Student: The surface this nanobody covers is mainly a helix near the start of a DUF4128 domain-containing protein, plus the loop that follows it.

The target sequence is: MSHEIIQQLFEARLDVWAKAKGIPVAYPNVTFEPTPGAIYLRCFTLPAGTTSSDLGGYHRGFTGVFQISIVVPGGQGTGVAADIIAGLGQQFPLYSELSRPGFSVQVVSPPAPGPWISGDIADTKPVSIGYRADIF

The starting nanobody is: QLQLVESGGGLVQAGGSLRLSCTASGSPHGEGWFRQGPGKEREFVASIYVDGGDTYYADSVKGRFTISRDNAKNTLYLQMNSLKSEDTAVYYCAADQSKYFYSGYAHWGKGTRVTVSS

The two are predicted to dock like this:
Amino acid sequence: MSHEIIQQLFEARLDVWAKAKGIPVAYPNVTFEPTPGAIYLRCFTLPAGTTSSDLGGYHRGFTGVFQISIVVPGGQGTGVAADIIAGLGQQFPLYSELSRPGFSVQVVSPPAPGPWISGDIADTKPVSIGYRADIF
Amino acid sequence: QLQLVESGGGLVQAGGSLRLSCTASGSPHGEGWFRQGPGKEREFVASIYVDGGDTYYADSVKGRFTISRDNAKNTLYLQMNSLKSEDTAVYYCAADQSKYFYSGYAHWGKGTRVTVSS
């Protein structure tokens, strides 16, 4: 499925950067046990659905969001998340492409942070990256 | 159990080149090179994603070093060009064995020493 390929491409780029920064990442459907007090990322793909301009066309547009959630254990403040957001901006700039032979996806919205989400043991800062792949 | 063996270190003059190798005894998922210079903390050099070929470099080595992998030989490489005295360090390869539990690099080699003379 094209969504699985898109997810793999985003995960690969995130992985090489996150490992360089020593930041753990919880991938979808993977067991992850966070170190107490440590910052980590969660990531997942939110397909917006297959859009169709099918009033007689055959264009298939895959759009969606790659979401990275920065999980910050309570009491650590917000400055570390800002550094992570800046780094993500460098890894996923507007119009950059992620590709493998025969398939590519383009960043059409650079990393956009959302409001903090409070939790019992940690606060979460969502960061959304818009993408588009076109299949003809 | 994943085991990593580095090789290729040695003495080289500034401006020279060296190629480091790291052979893994298992199937690494993601790999990288780190270094520790005299009196310094261990620092990141480069990383590579085995299946996708994506790479990432520290700013201090970008344009001079190239990380690569030979999947058939299960060997990670670091091609180091235009070496400077500040590149003098013990170089370590590091690997993560499984995508299914990811908390950074779990496996480290013993290191190979690189000395760059001026």

Tutor: Every structure and binding change we discuss is a computed prediction, not a measurement. Numbering runs sequentially along each chain, not by an antibody scheme. Each variant is compared with the parent sequence, the best design up to that point.

Student: How does the S47I variant stack up against the parent sequence on predicted binding?

Tutor: Behind it. The binder's Ser47, at the start of CDR2, hydrogen-bonds to the backbone of target Val16. Isoleucine has no hydroxyl for that bond, which may explain the loss, though the variant cannot be placed reliably on the target.

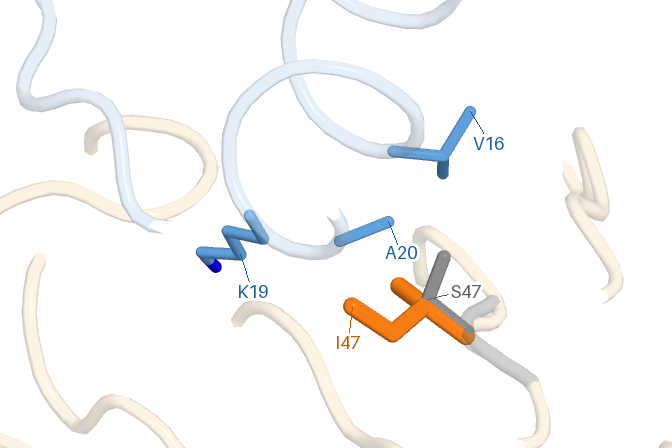
S47I overlaid on the parent's pose, with the old side chain gray, the new one orange, and target Val16, Lys19 and Ala20 blue. Dashes in these pictures mark polar contacts in a single prediction; the text follows the consensus of the predictions, so the two can differ.

Student: Is the nanobody predicted to bind better with F101P?

Tutor: No, worse. Phe101, in the binder's CDR3, has no consistent target contact here, and the variant's placement is uncertain, so contacts don't explain this. Proline restricts the backbone and may distort the loop.

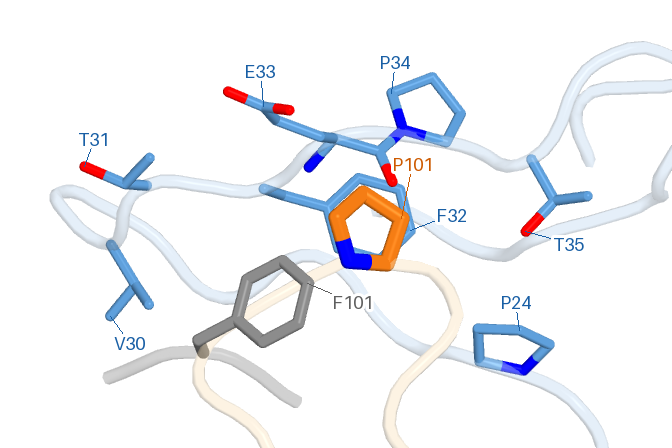
F101P overlaid on the parent's pose, near target Pro24, Val30 and Phe32.

Student: Any predicted binding penalty from G30A?

Tutor: Yes, a penalty. Gly30 in the binder's CDR1 has no lasting contact to lose, and the variant gives no dependable complex. Perhaps the loop needs glycine's flexibility or lacks room for a methyl group.

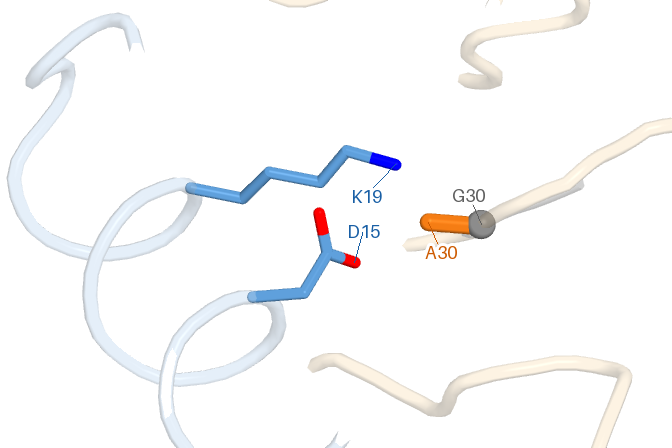
G30A overlaid on the parent's pose, with target Asp15 and Lys19.

Student: Where does S47E stand against the parent sequence?

Tutor: Behind it in predicted binding. Serine's hydrogen bond to target Val16 gives way to no trustworthy arrangement. Glutamate is longer, charged and normally unable to donate that bond, so it probably fits poorly this close to the helix.

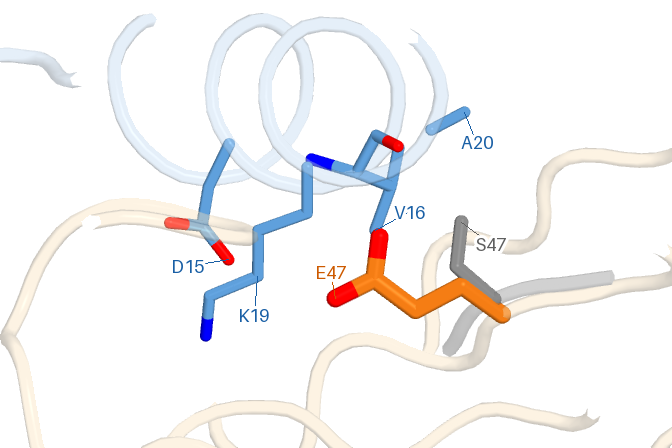
S47E overlaid on the parent's pose, beside target Asp15, Val16 and Lys19.

Student: Does Y105K improve the modelled binding?

Tutor: No, it worsens it. The binder's Tyr105 rests against target Lys19, and an aromatic ring suits lysine's long hydrocarbon stem. The variant's contacts are unresolved, but it would replace that ring with a positive charge beside another.

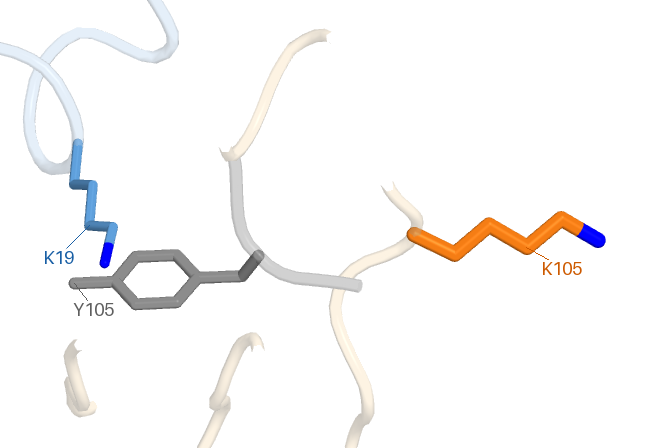
Y105K overlaid on the parent's pose, next to target Lys19.

Student: Is a binding cost expected from Y102M?

Tutor: Yes, there is a cost. The binder's Tyr102 lies against Val25 and Tyr27 in the target's loop. With methionine, no clear binding mode emerges. A flexible chain may be a poor substitute for a broad, rigid ring there.

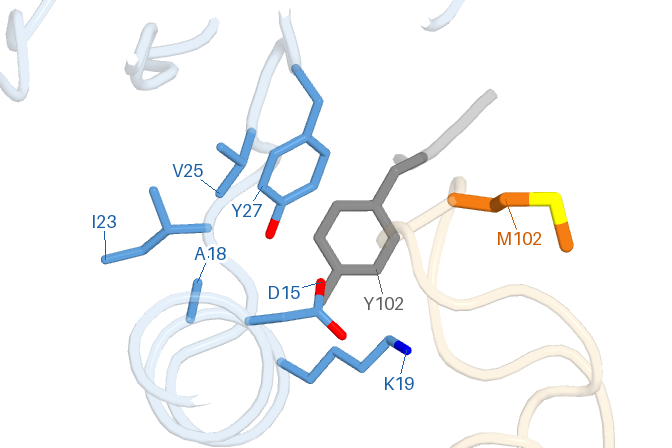
Y102M, with target residues including Ile23, Val25 and Tyr27.

Student: How does S47R compare with the parent sequence on computed binding?

Tutor: It falls behind, with no reliable geometry. Arginine can donate hydrogen bonds, but is probably too long to reproduce serine's bond to target Val16. Hydrophobic, acidic and basic replacements all lose here, suggesting that size is the shared problem.

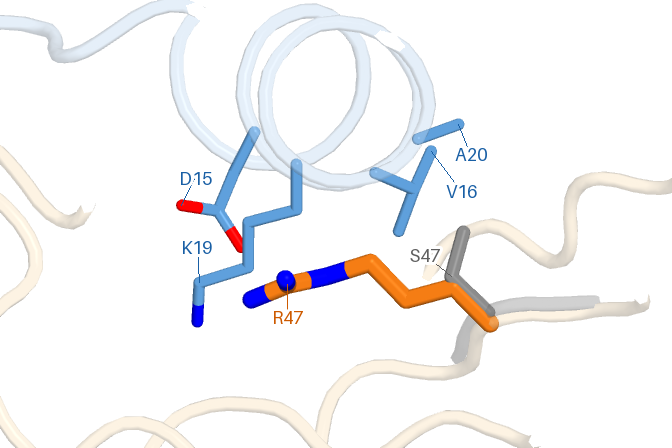
S47R overlaid on the parent's pose, near target Asp15, Val16 and Lys19.

Student: Should we expect better binding with Y56S?

Tutor: No, worse. The binder's Tyr56 spreads across target Val16, Trp17, Ala20 and Gln91. Serine is presumably too small to cover this largely nonpolar patch, although where the variant sits is uncertain.

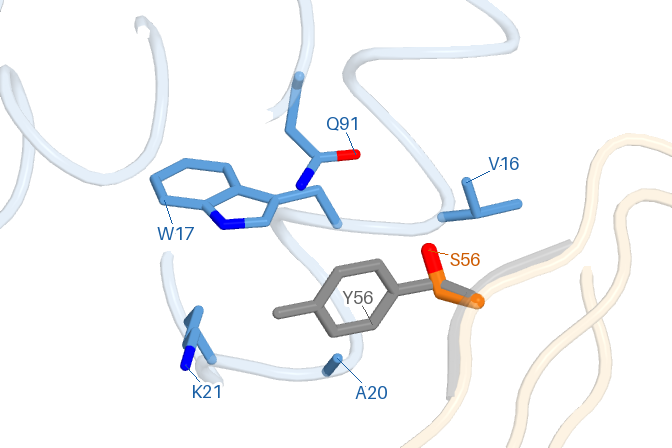
Y56S overlaid on the parent's pose, with target Val16, Trp17, Ala20 and Gln91.

Student: Does G52T carry a predicted binding penalty?

Tutor: None; it's a large bonus. Gly52 in the binder's CDR2 makes no regular contact, whereas threonine reaches target Ala12. The binder's Ser47 also gains packing against target Val16. The added side chain plausibly fills a gap and seats the loop more snugly on the helix. G52T joins the parent sequence.

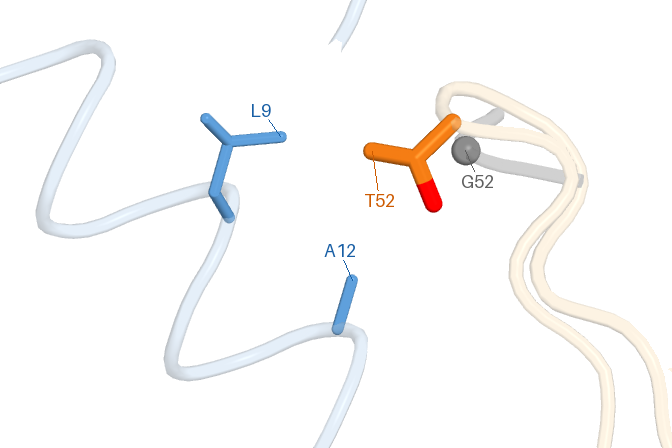
G52T, with target Leu9 and Ala12.

Student: How does G104Y measure up to this updated parent sequence?

Tutor: Far behind it in predicted binding. The binder's Gly104 only grazes target Lys19, and the tyrosine variant has no well-defined placement. A bulky ring may crowd the end of the target's helix or change the turn of CDR3.

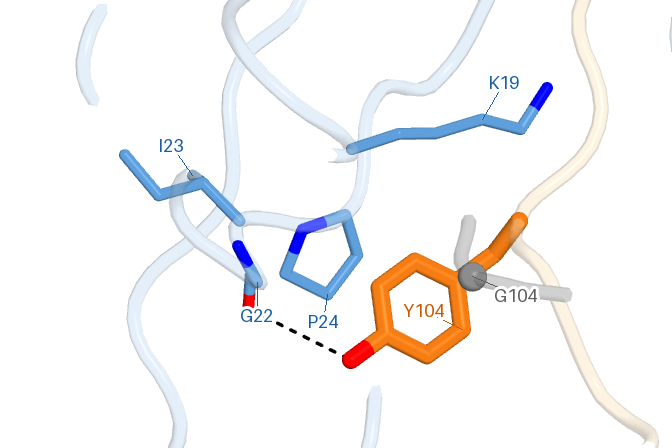
G104Y, with target Lys19, Gly22, Ile23 and Pro24.

Student: Is the modelled binding better with S103W?

Tutor: No, much worse. The binder's Ser103 nestles against target Pro24. Aromatic rings often stack well on proline, but no convincing complex forms with tryptophan, so the space may only admit something small.

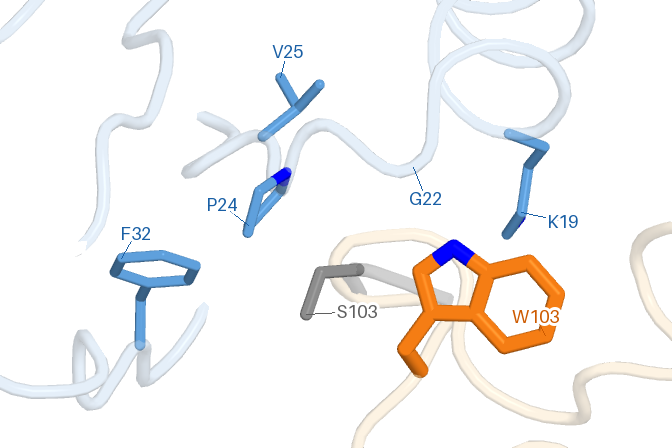
S103W overlaid on the parent's pose, near target Pro24, Val25 and Phe32.

Student: Any computed binding penalty from F101S?

Tutor: None; it's a gain. In the current parent sequence, Phe101 leans on target Tyr27, while serine merely brushes target Val25. Those contacts don't account for the improvement. Possibly a small residue lets CDR3 settle without the constraint proline imposes. F101S is kept alongside G52T.

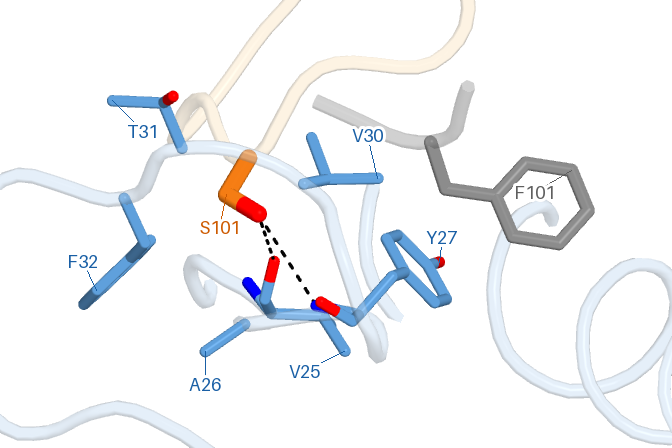
F101S with the old binder overlaid on the new pose, near target Val25, Tyr27 and Val30.

Student: How does D54V fare against the parent sequence on predicted binding?

Tutor: Far behind it. The binder's Asp54 sits against target Arg13 and Val16 and forms a salt bridge with that arginine. The variant's contacts are unclear, but valine cannot pair with the positive charge, a likely reason for the drop.

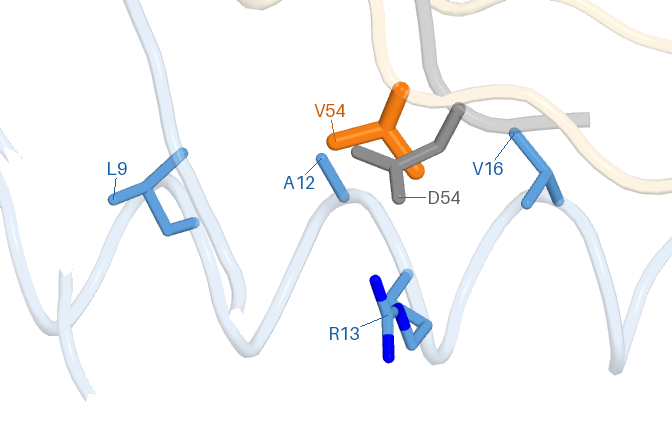
D54V, with target Ala12, Arg13 and Val16.

Student: Is the nanobody expected to bind better with D54Y?

Tutor: No, far worse, and again without a dependable placement. Tyrosine could in principle stack on target Arg13, but it cannot replace the salt bridge. Two very different neutral residues lose here, which points to aspartate's charge.

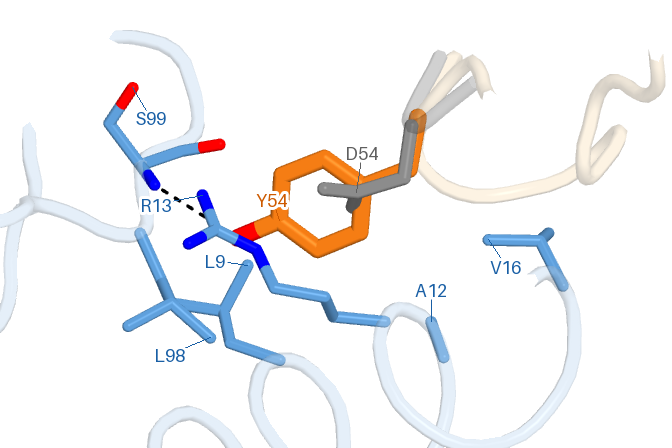
D54Y, with target residues including Arg13, Val16 and Leu98.

Student: Does Y105W cost anything in predicted binding?

Tutor: Yes, a great deal. Tyrosine's contact with target Lys19 has no reliable counterpart in the variant. Since lysine and tryptophan both lose at this binder position, the fit seems to depend on tyrosine's particular shape or hydroxyl, beyond simply being aromatic.

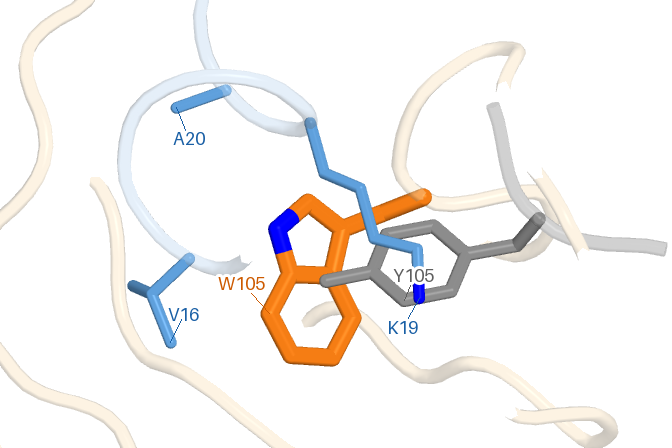
Y105W, with target Val16, Lys19 and Ala20.

Student: Where does Y49T land relative to the parent sequence?

Tutor: Far ahead in predicted binding. The binder's Tyr49 contacts target Ala12 and Asp15, and threonine keeps only Ala12. Elsewhere, binder Phe44 now meets target Lys19, and binder Tyr100 meets target Ala12. Binder Lys99 loses its salt bridge to target Glu11 but gains contact with target Val30. A shorter side chain may let the surrounding surfaces close up, outweighing the lost charge pair. Y49T is carried forward.

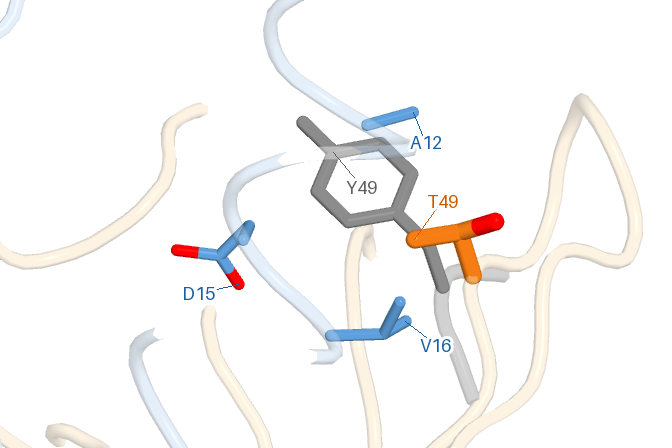
Y49T, with target Ala12, Asp15 and Val16.

Student: Any expected binding penalty from S101D?

Tutor: Yes, a penalty. In this parent sequence, Ser101 makes a backbone hydrogen bond to target Lys19. Aspartate hardly reaches that lysine despite its opposite charge. Binder Lys99 and Ser103 also lose their respective contacts with target Val30 and Pro24, suggesting that CDR3 shifts. Serine stays.

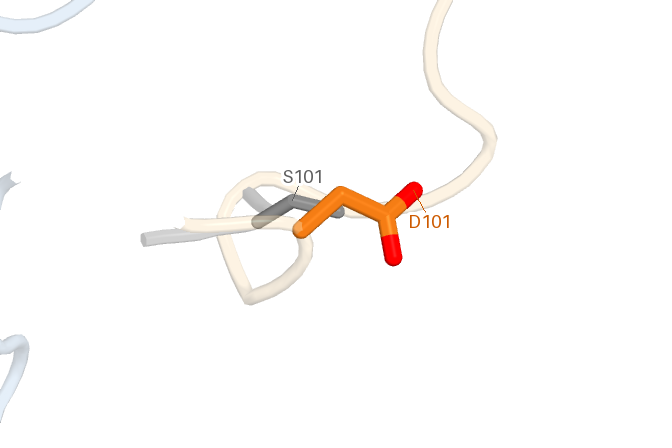
S101D, with no target residue close enough to be drawn.

Student: Which design comes out best overall?

Tutor: The Y49T/G52T/F101S variant. It is predicted to bind far better than the starting nanobody, and its interface is modelled with confidence.

Its sequence is: QLQLVESGGGLVQAGGSLRLSCTASGSPHGEGWFRQGPGKEREFVASITVDTGDTYYADSVKGRFTISRDNAKNTLYLQMNSLKSEDTAVYYCAADQSKYSYSGYAHWGKGTRVTVSS

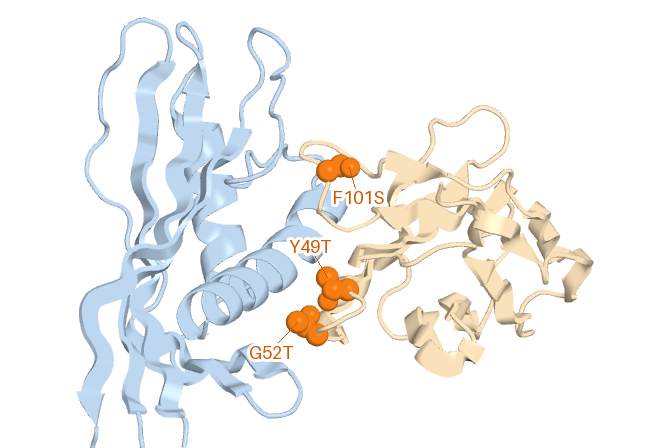
The final complex, with the target pale blue, the binder pale orange and the Y49T/G52T/F101S side chains as orange spheres.

Student: So what does this target want from a binder?

Tutor: Along the helix, the predictions favor compact binder residues: Thr49 and Thr52 against target Ala12, and Ser47 bonded to the backbone of target Val16. They also favor an acidic Asp54 opposite target Arg13, and Tyr56's broad ring over target Val16, Trp17 and Ala20.

Target Lys19 is a hub, met by the binder's Phe44 and Tyr105 rings, a salt bridge from Asp96 and a backbone hydrogen bond from Ser101. On the target's loop, binder Tyr102 pairs backbones with target Val25 and lies against target Phe32 and Glu33, while binder Ser103 fits against target Pro24.

In the binder, the predictions argue against enlarging positions 30, 47, 103 or 104, removing the charge at 54, replacing the tyrosines at 56, 102 or 105, and putting proline or aspartate at 101. They favor small side chains where the surfaces seem to come closest, with rings and paired charges around them.